Mutating a minibinder against a COX assembly mitochondrial protein

Target, the COX assembly mitochondrial protein from Ogataea: MWFRKSETTDDKLPEELQKYVDSKESTISDRQLKQLLAKQTDGREIGSESKDQTDPKYDRVQQQSIKEAYRVEMYKREYPVSEAISINCAELFEKFLQCDKARNVWSSECVPLWKMVRECQRIQKEAFVTFDYEYMDKIEEMDAIRQTCDRLFTKHFKTPEDTESHEKNFQYSLDLKHERERFYERFGK

Starting binder: DPIETIIALIKKGDKDSLRIAKQYIYYLKYKLRKANPDSEETIKAIEYLDKLKEIVEEKLKKFE

Modelled complex:
Amino acid sequence: MWFRKSETTDDKLPEELQKYVDSKESTISDRQLKQLLAKQTDGREIGSESKDQTDPKYDRVQQQSIKEAYRVEMYKREYPVSEAISINCAELFEKFLQCDKARNVWSSECVPLWKMVRECQRIQKEAFVTFDYEYMDKIEEMDAIRQTCDRLFTKHFKTPEDTESHEKNFQYSLDLKHERERFYERFGK
Amino acid sequence: DPIETIIALIKKGDKDSLRIAKQYIYYLKYKLRKANPDSEETIKAIEYLDKLKEIVEEKLKKFE
Repeated sequence: MWFRKSETTDDKLPEELQKYVDSKESTISDRQLKQLLAKQTDGREIGSESKDQTDPKYDRVQQQSIKEAYRVEMYKREYPVSEAISINCAELFEKFLQCDKARNVWSSECVPLWKMVRECQRIQKEAFVTFDYEYMDKIEEMDAIRQTCDRLFTKHFKTPEDTESHEKNFQYSLDLKHERERFYERFGK
Repeated sequence: DPIETIIALIKKGDKDSLRIAKQYIYYLKYKLRKANPDSEETIKAIEYLDKLKEIVEEKLKKFE
């Protein structure tokens, strides 16, 4: 249903979008963006390690401290809570998109998938807050929280009905408390 | 097509359509970063998507 309006250039287009489209050169064309996105079939790259740029001429302790603080700041800019949650829910969203392409977005078969995406976002936001994600100062801590929150959600909630189940929510809450304790023990908090 | 889809959702403008558009923008940013994190094309594409996200977020404010 909502696909049918993609080519229409009527007066309903928001002016901010129109102004952006009419700018003399967007930094990337729509065609180039589509081609870049299509190129992503080669899957996931887990090695998130950047190239190390340490200069051995300097005081290694001080340079390592400065370099790490910069890396943490960059990580927080790239993975704020909203982005991290969306990444964890991305596979569910992909399933919703595949359902929508095959059917109408609001068919009775696709609505539960969108509900599952919304519940993923809600439940994981609560988990990220429980781990104090925004207050972490080490990349390893933030990575561990993201992975743990994703794992906890996926373990307990397979269907939208699971998110409404008192039993599933209770077991999730116990597991969340346990995983928070393990996290603090692991990182000496 | 993803960009045309996002624009169509923004034009529809109801709360659920805007939420879908927002998640779609995050999804595309994630895929772009995973494929080519340091390329100039990826950086430019993310900037474009962030502009769309600002529009979506502004429109969502009226549903608070």

Every structure and outcome here reflects how a computer model sees the interface, and none comes from a laboratory measurement.

Round 1. Problem: Give a verdict on P2→G in the binder: is predicted binding tighter, looser or the same? Solution: Looser. Position 2, in helix 1, has no stable contact with the target as either residue, so contacts do not explain the loss. Glycine's flexibility may unsettle the start of the helix. The starting design remains the running best.

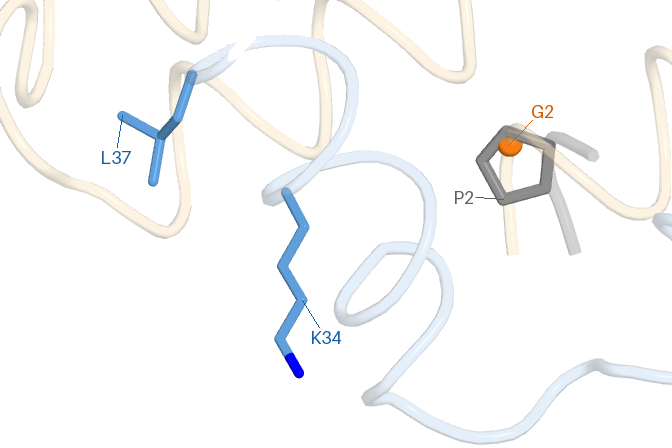
P2→G near target K34 and L37, with the old side chain gray, the new one orange and target residues blue. Throughout, dashed lines are the polar contacts of just the one model drawn; the discussion ignores those that don't recur across predictions.

Round 2. Problem: What is the expected affinity change for the variant with Y24→F and L32→V, both in helix 2? Solution: A decrease. F24 lies against target F93 and L97, as the tyrosine does. V32 gains contact with target W2, while binder K11 leaves target L13. Either the missing hydroxyl or valine's poorer fit to a helix could be responsible. Neither mutation is kept.

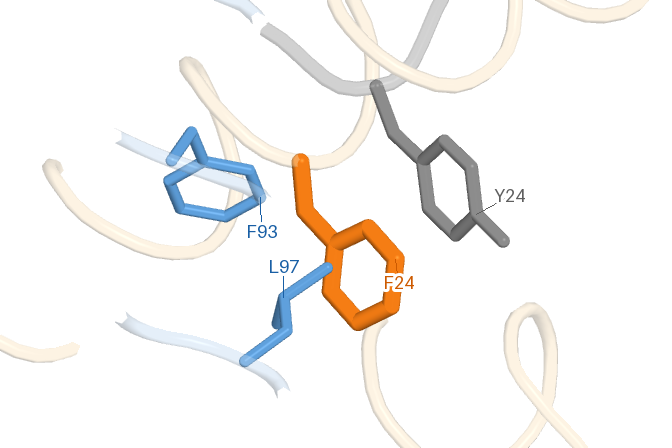
Y24→F with target F93 and L97.

Round 3. Problem: Does R19→L make this a weaker predicted binder of the target? Solution: No, a stronger one. In helix 2, R19 rests on target W114 but puts its positive charge near target R118. Leucine keeps the tryptophan contact without that charge, so relief of repulsion is the likely benefit. This variant becomes the running best.

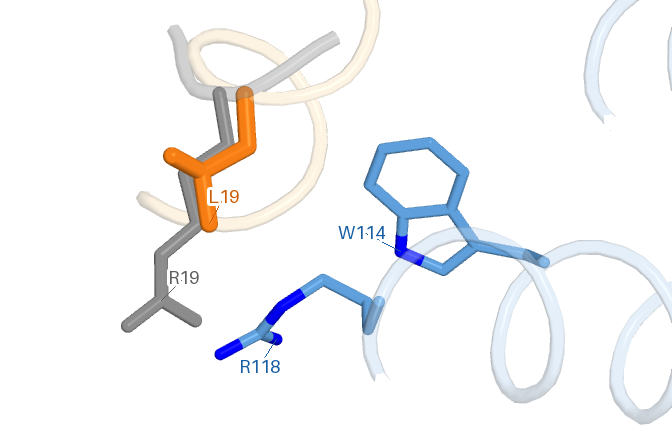
R19→L with target W114 and R118.

Round 4. Problem: Comment on whether Y30→F with Y48→V favours or disfavours modelled binding. Solution: It does neither. Either ring at position 30, in helix 2, covers target I87 and A90, suggesting that the hydroxyl matters little. Position 48, in helix 3, has no lasting contact before or after. Binder Q23 loses some contact with target S86, and binder K53 its salt bridge to target E83, at no evident cost. The running best stands.

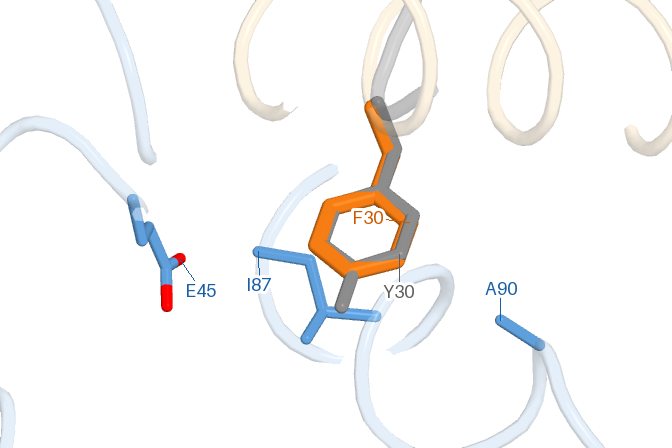
Y30→F with target E45, I87 and A90, the old binder overlaid on the new pose.

Round 5. Problem: Might the variant with D16→L and Y48→D be expected to bind the target more poorly? Solution: Yes, much poorer binding is expected. In the running best, D16 of helix 2 forms a salt bridge with target R118. Leucine trades this for nonpolar contact with target V105, W106 and W114, and binder Q23 shifts toward W114. The lost charge pair is a plausible cause, though D48, which stays off the target, might also destabilize helix 3. Both are discarded.

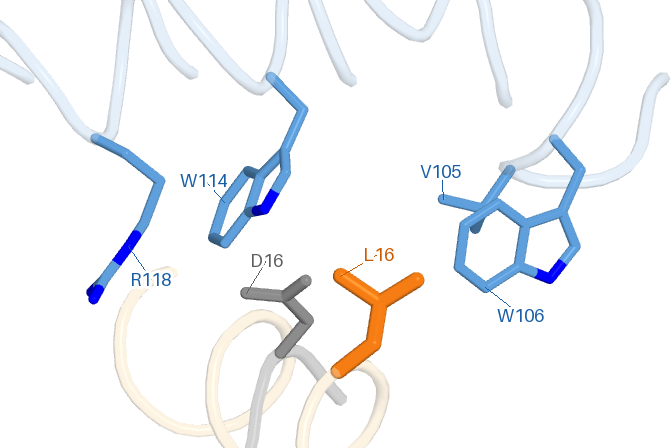
D16→L with target V105, W106, W114 and R118.

Round 6. Problem: If D50→T were the only difference from the running best, would predicted binding remain the same? Solution: Yes, about the same. Threonine removes a negative charge in helix 3 near target E83, but binder K53 also loses its salt bridge to that glutamate. The effects may cancel, or both may be minor. D50 stays.

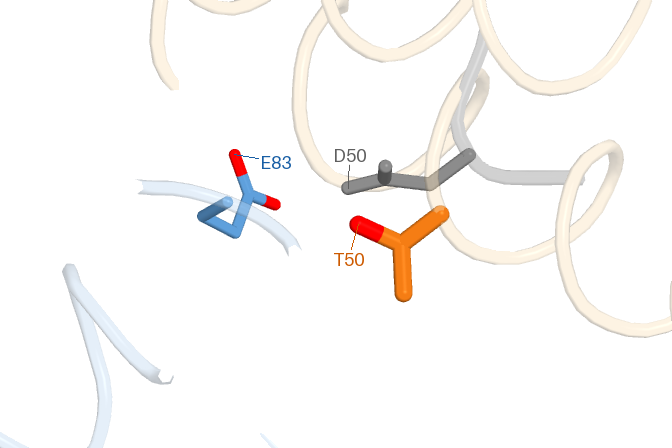
D50→T with target E83.

Round 7. Problem: Give a verdict on I7→E: is modelled binding tighter, looser or the same? Solution: Much the same. I7, in helix 1, touches target P14, whereas glutamate only grazes target L17. Binder K53 again parts from target E83. Neither lost contact appears to carry much weight, and the running best is unchanged.

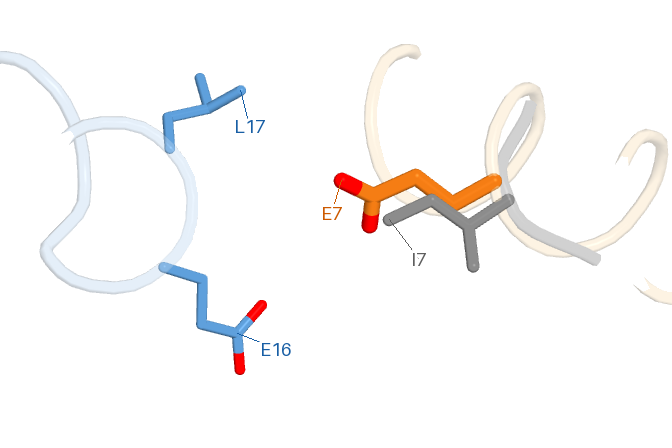
I7→E with target E16 and L17, the old binder overlaid on the new pose.

Round 8. Problem: What is the expected affinity change for the variant with E40→P and K51→E, both in helix 3? Solution: An increase. Position 40 stays clear of the target, and position 51 gives up its contact with target V21. As the binder resettles, its Y48 meets V21 and its Y27 gains a hydrogen bond to target E94. The benefit may be indirect, perhaps from proline stiffening the start of the helix, but neither mutation is tested alone. Both enter the running best.

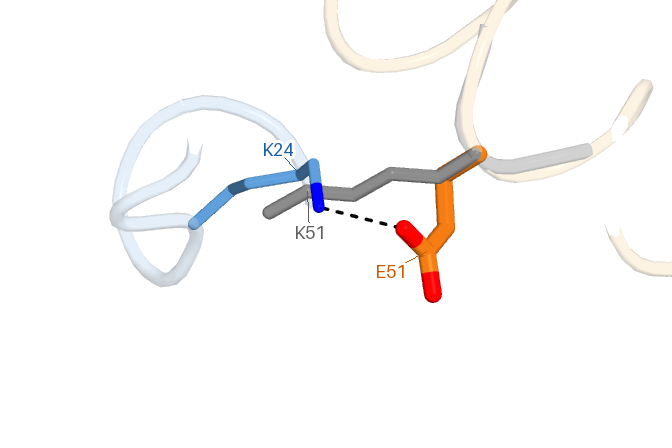
K51→E with target K24, the old binder overlaid on the new pose.

Round 9. Problem: Do D1→H and E41→Y together make this a weaker predicted binder? Solution: Yes, weaker. Neither the binder's first residue nor position 41 in helix 3 holds the target, before or after. The pose moves and binder Y27 loses its hydrogen bond to target E94, which may contribute, though the link to these mutations is unclear. The pair is dropped.

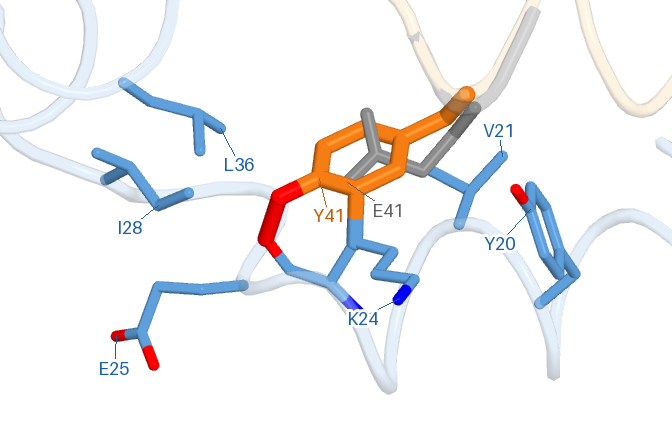
E41→Y with target Y20, V21, K24, E25, I28 and L36, the old binder overlaid on the new pose.

Round 10. Problem: Comment on whether L19→N with Y24→S favours or disfavours predicted binding. Solution: It strongly disfavours binding. L19 lies against target W114 and R118, but asparagine reaches only W114. Y24 spans target F93 and L97, but serine reaches only F93. Small polar side chains probably leave this largely hydrophobic surface poorly covered by helix 2, although the loss cannot be divided between them. L19 and Y24 stay.

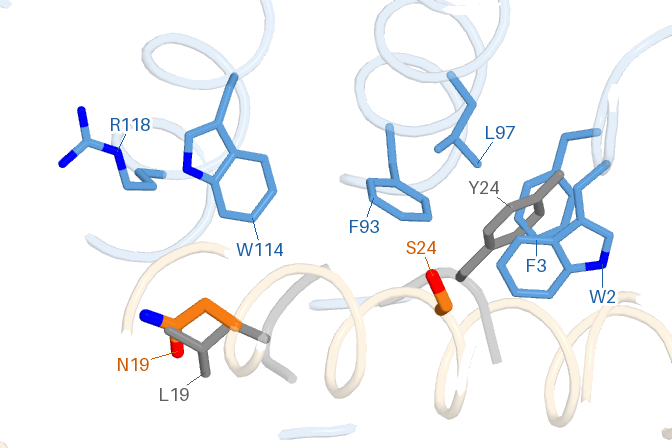
L19→N and Y24→S with target residues including F93, L97, W114 and R118.

Round 11. Problem: Might the variant with L9→Y and Q23→T be expected to bind more poorly? Solution: No; the model says it should bind better. In helix 1, L9 makes no consistent contact, whereas tyrosine hydrogen-bonds to target D100 and leans on target V105. In helix 2, T23 gives up glutamine's hydrogen bonds to target S86, keeps the bond to Q121 and the contact with F93, and adds W114. Binder D16 gains a hydrogen bond to W114, while binder Y48 and K53 let go of target V21 and E83. Tyrosine's reach and threonine's compact, partly nonpolar shape may each help. Both join the running best.

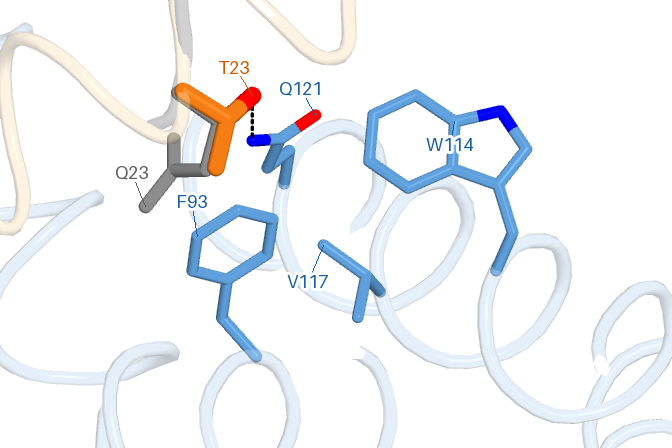
Q23→T with target F93, W114, V117 and Q121, the old binder overlaid on the new pose.

Round 12. Problem: If L28→T and E41→D were the only differences from the running best, would computed binding remain the same? Solution: Yes, essentially. These positions, in helices 2 and 3, do not engage the target in either form. Binder D16 loses its hydrogen bond to target W114, so that bond seems dispensable. Neither mutation is adopted.

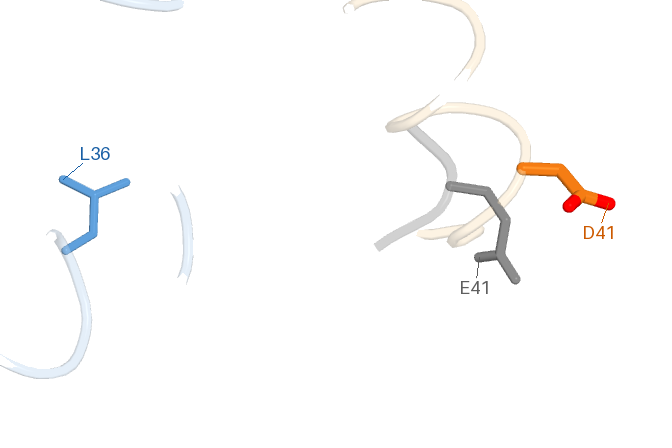
E41→D with target L36.

Round 13. Problem: Give a verdict on D1→G with P37→T: is predicted binding tighter, looser or the same? Solution: About the same. Both loop positions go from no regular contact to a light touch, G1 on target D30 and K34, and T37 on target T41. Binder I3 picks up target D30 and L33, while binder Y48 leaves target Y20. These peripheral exchanges bring no apparent gain, and the running best stands.

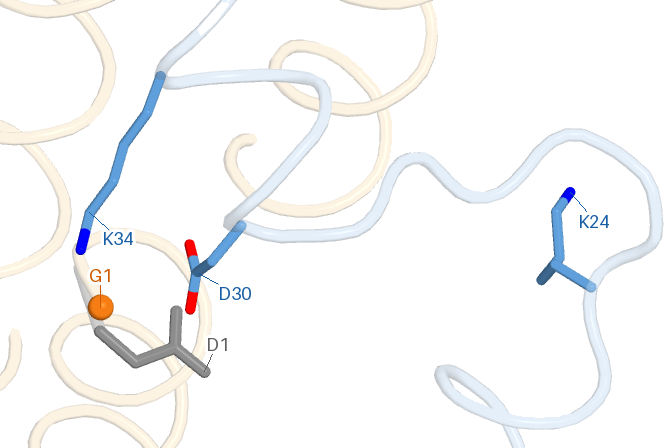
D1→G with target K24, D30 and K34.

Round 14. Problem: What is the expected affinity change for the variant with Y27→E and L32→Y, both in helix 2? Solution: A large decrease. Y27 lies across target A90, F93, E94 and L97 and hydrogen-bonds to E94. Glutamate touches only E94, placing one negative charge beside another. Binder T23 and Y30 also lose target W114 and A90, respectively, though binder Y48 gains target L17. Position 32 has no settled contact either way, so position 27 is the likelier cause. Both are discarded.

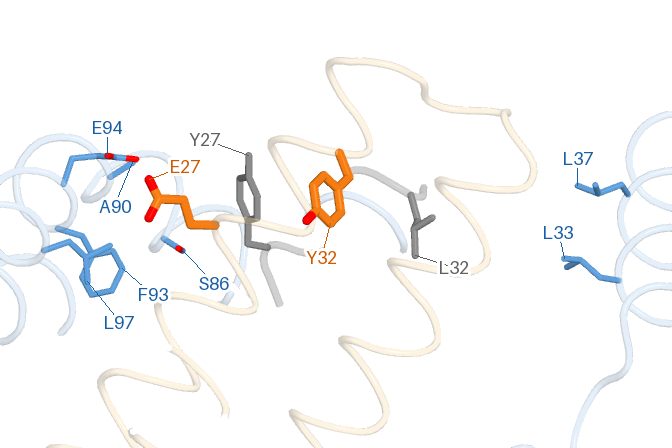
Y27→E and L32→Y with target residues including A90, F93, E94 and L97.

Round 15. Problem: Do I3→V and E58→A together weaken modelled binding? Solution: No, it is practically unchanged. V3, in helix 1, just brushes target L17, where isoleucine has no firm contact. Position 58, in helix 3, stays out of the interface. There seems little to gain or lose here, and neither mutation is kept.

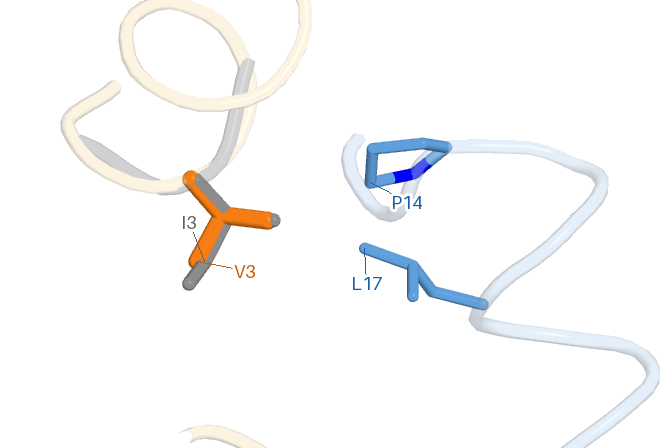
I3→V with target P14 and L17, the old binder overlaid on the new pose.

Round 16. Problem: Comment on whether K44→A favours or disfavours predicted binding. Solution: It does neither. Lysine and alanine alike lack a persistent target contact at this helix 3 position. Binder R33 gains a salt bridge to target E78 without noticeable benefit. K44 stays.

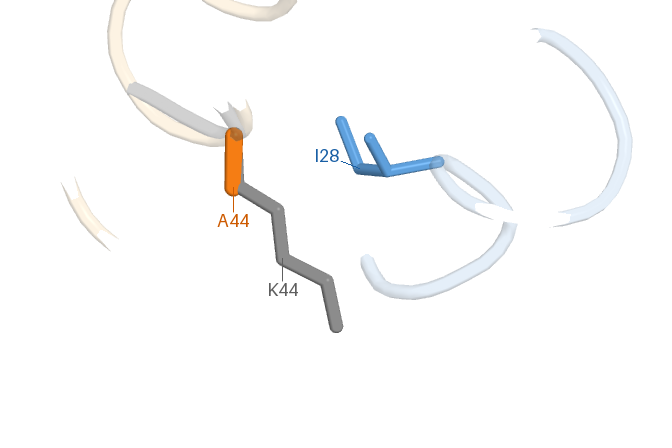
K44→A with target I28, the old binder overlaid on the new pose.

Round 17. Problem: Might the variant with Y9→H and R33→E be expected to bind more poorly? Solution: Yes, poorer binding is expected. The shorter histidine loses tyrosine's hold on target D100 and V105. At position 33, late in helix 2, glutamate forfeits the salt bridge to target E83 and brings a like charge near target E78. Binder I20 also slips off target W106. Either mutation could account for the decline, and neither is kept.

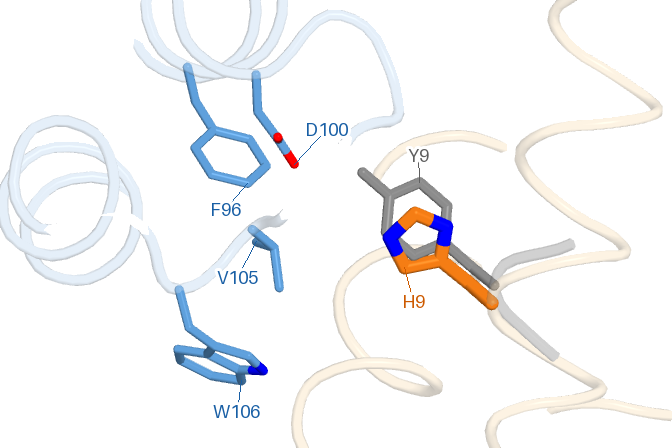
Y9→H with target F96, D100, V105 and W106.

Round 18. Problem: If K53→L were the only difference from the running best, would predicted binding remain the same? Solution: Yes, roughly the same. K53, in helix 3, has already lost its salt bridge to target E83, and leucine finds no partner either, so there is apparently nothing at stake. The running best is retained.

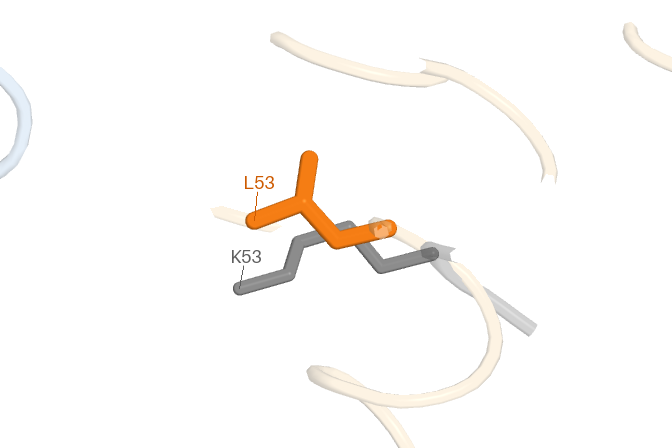
K53→L, with no target residue near enough to be drawn.

The best design overall comes from round 11 and carries L9→Y, R19→L, Q23→T, E40→P and K51→E. It is predicted to bind far better than the start, with a confidently modelled interface.

Final binder: DPIETIIAYIKKGDKDSLLIAKTYIYYLKYKLRKANPDSPETIKAIEYLDELKEIVEEKLKKFE

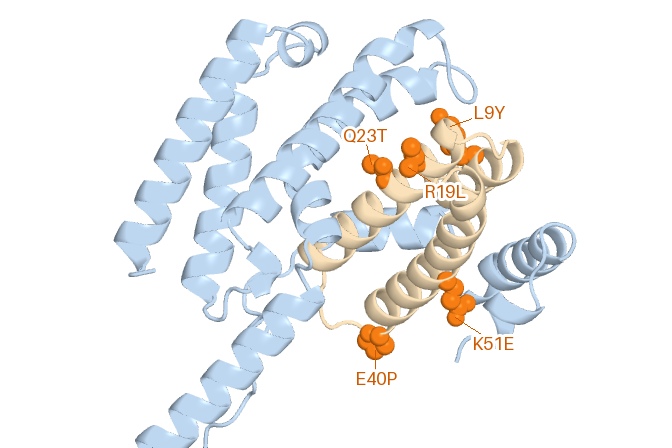
The final complex, with the target pale blue, the binder pale orange and side chains that differ from the start as orange spheres.

The predictions favour an interface carried by binder helix 2, with hydrophobic side chains at its centre. L19 and I20 cover target W114, with I20 also reaching F96 and W106. Aromatic Y24 and Y27 cover target F93 and L97, and Y30 lies on I87 and A90, where phenylalanine also seems to serve. Position 23 appears to suit a compact residue that both packs and hydrogen-bonds to target Q121.

Around this centre, the predictions favour polar partners: aspartate at 16 near target W114 and R118, tyrosine at 9 for D100, Y26 for S82, and positive residues at 29, 31 and 33 for the acidic E83 and E94. P40 and E51 are favoured as a pair, for uncertain reasons.

They argue against a positive charge at 19, negative charges at 27 or 33, leucine at 16, and small polar residues at 19 and 24, although only the first is tested alone. Positions 7, 44, 50 and 53 tolerate the substitutions tried, but glycine at 2 shows that even a residue without target contacts can weaken predicted binding.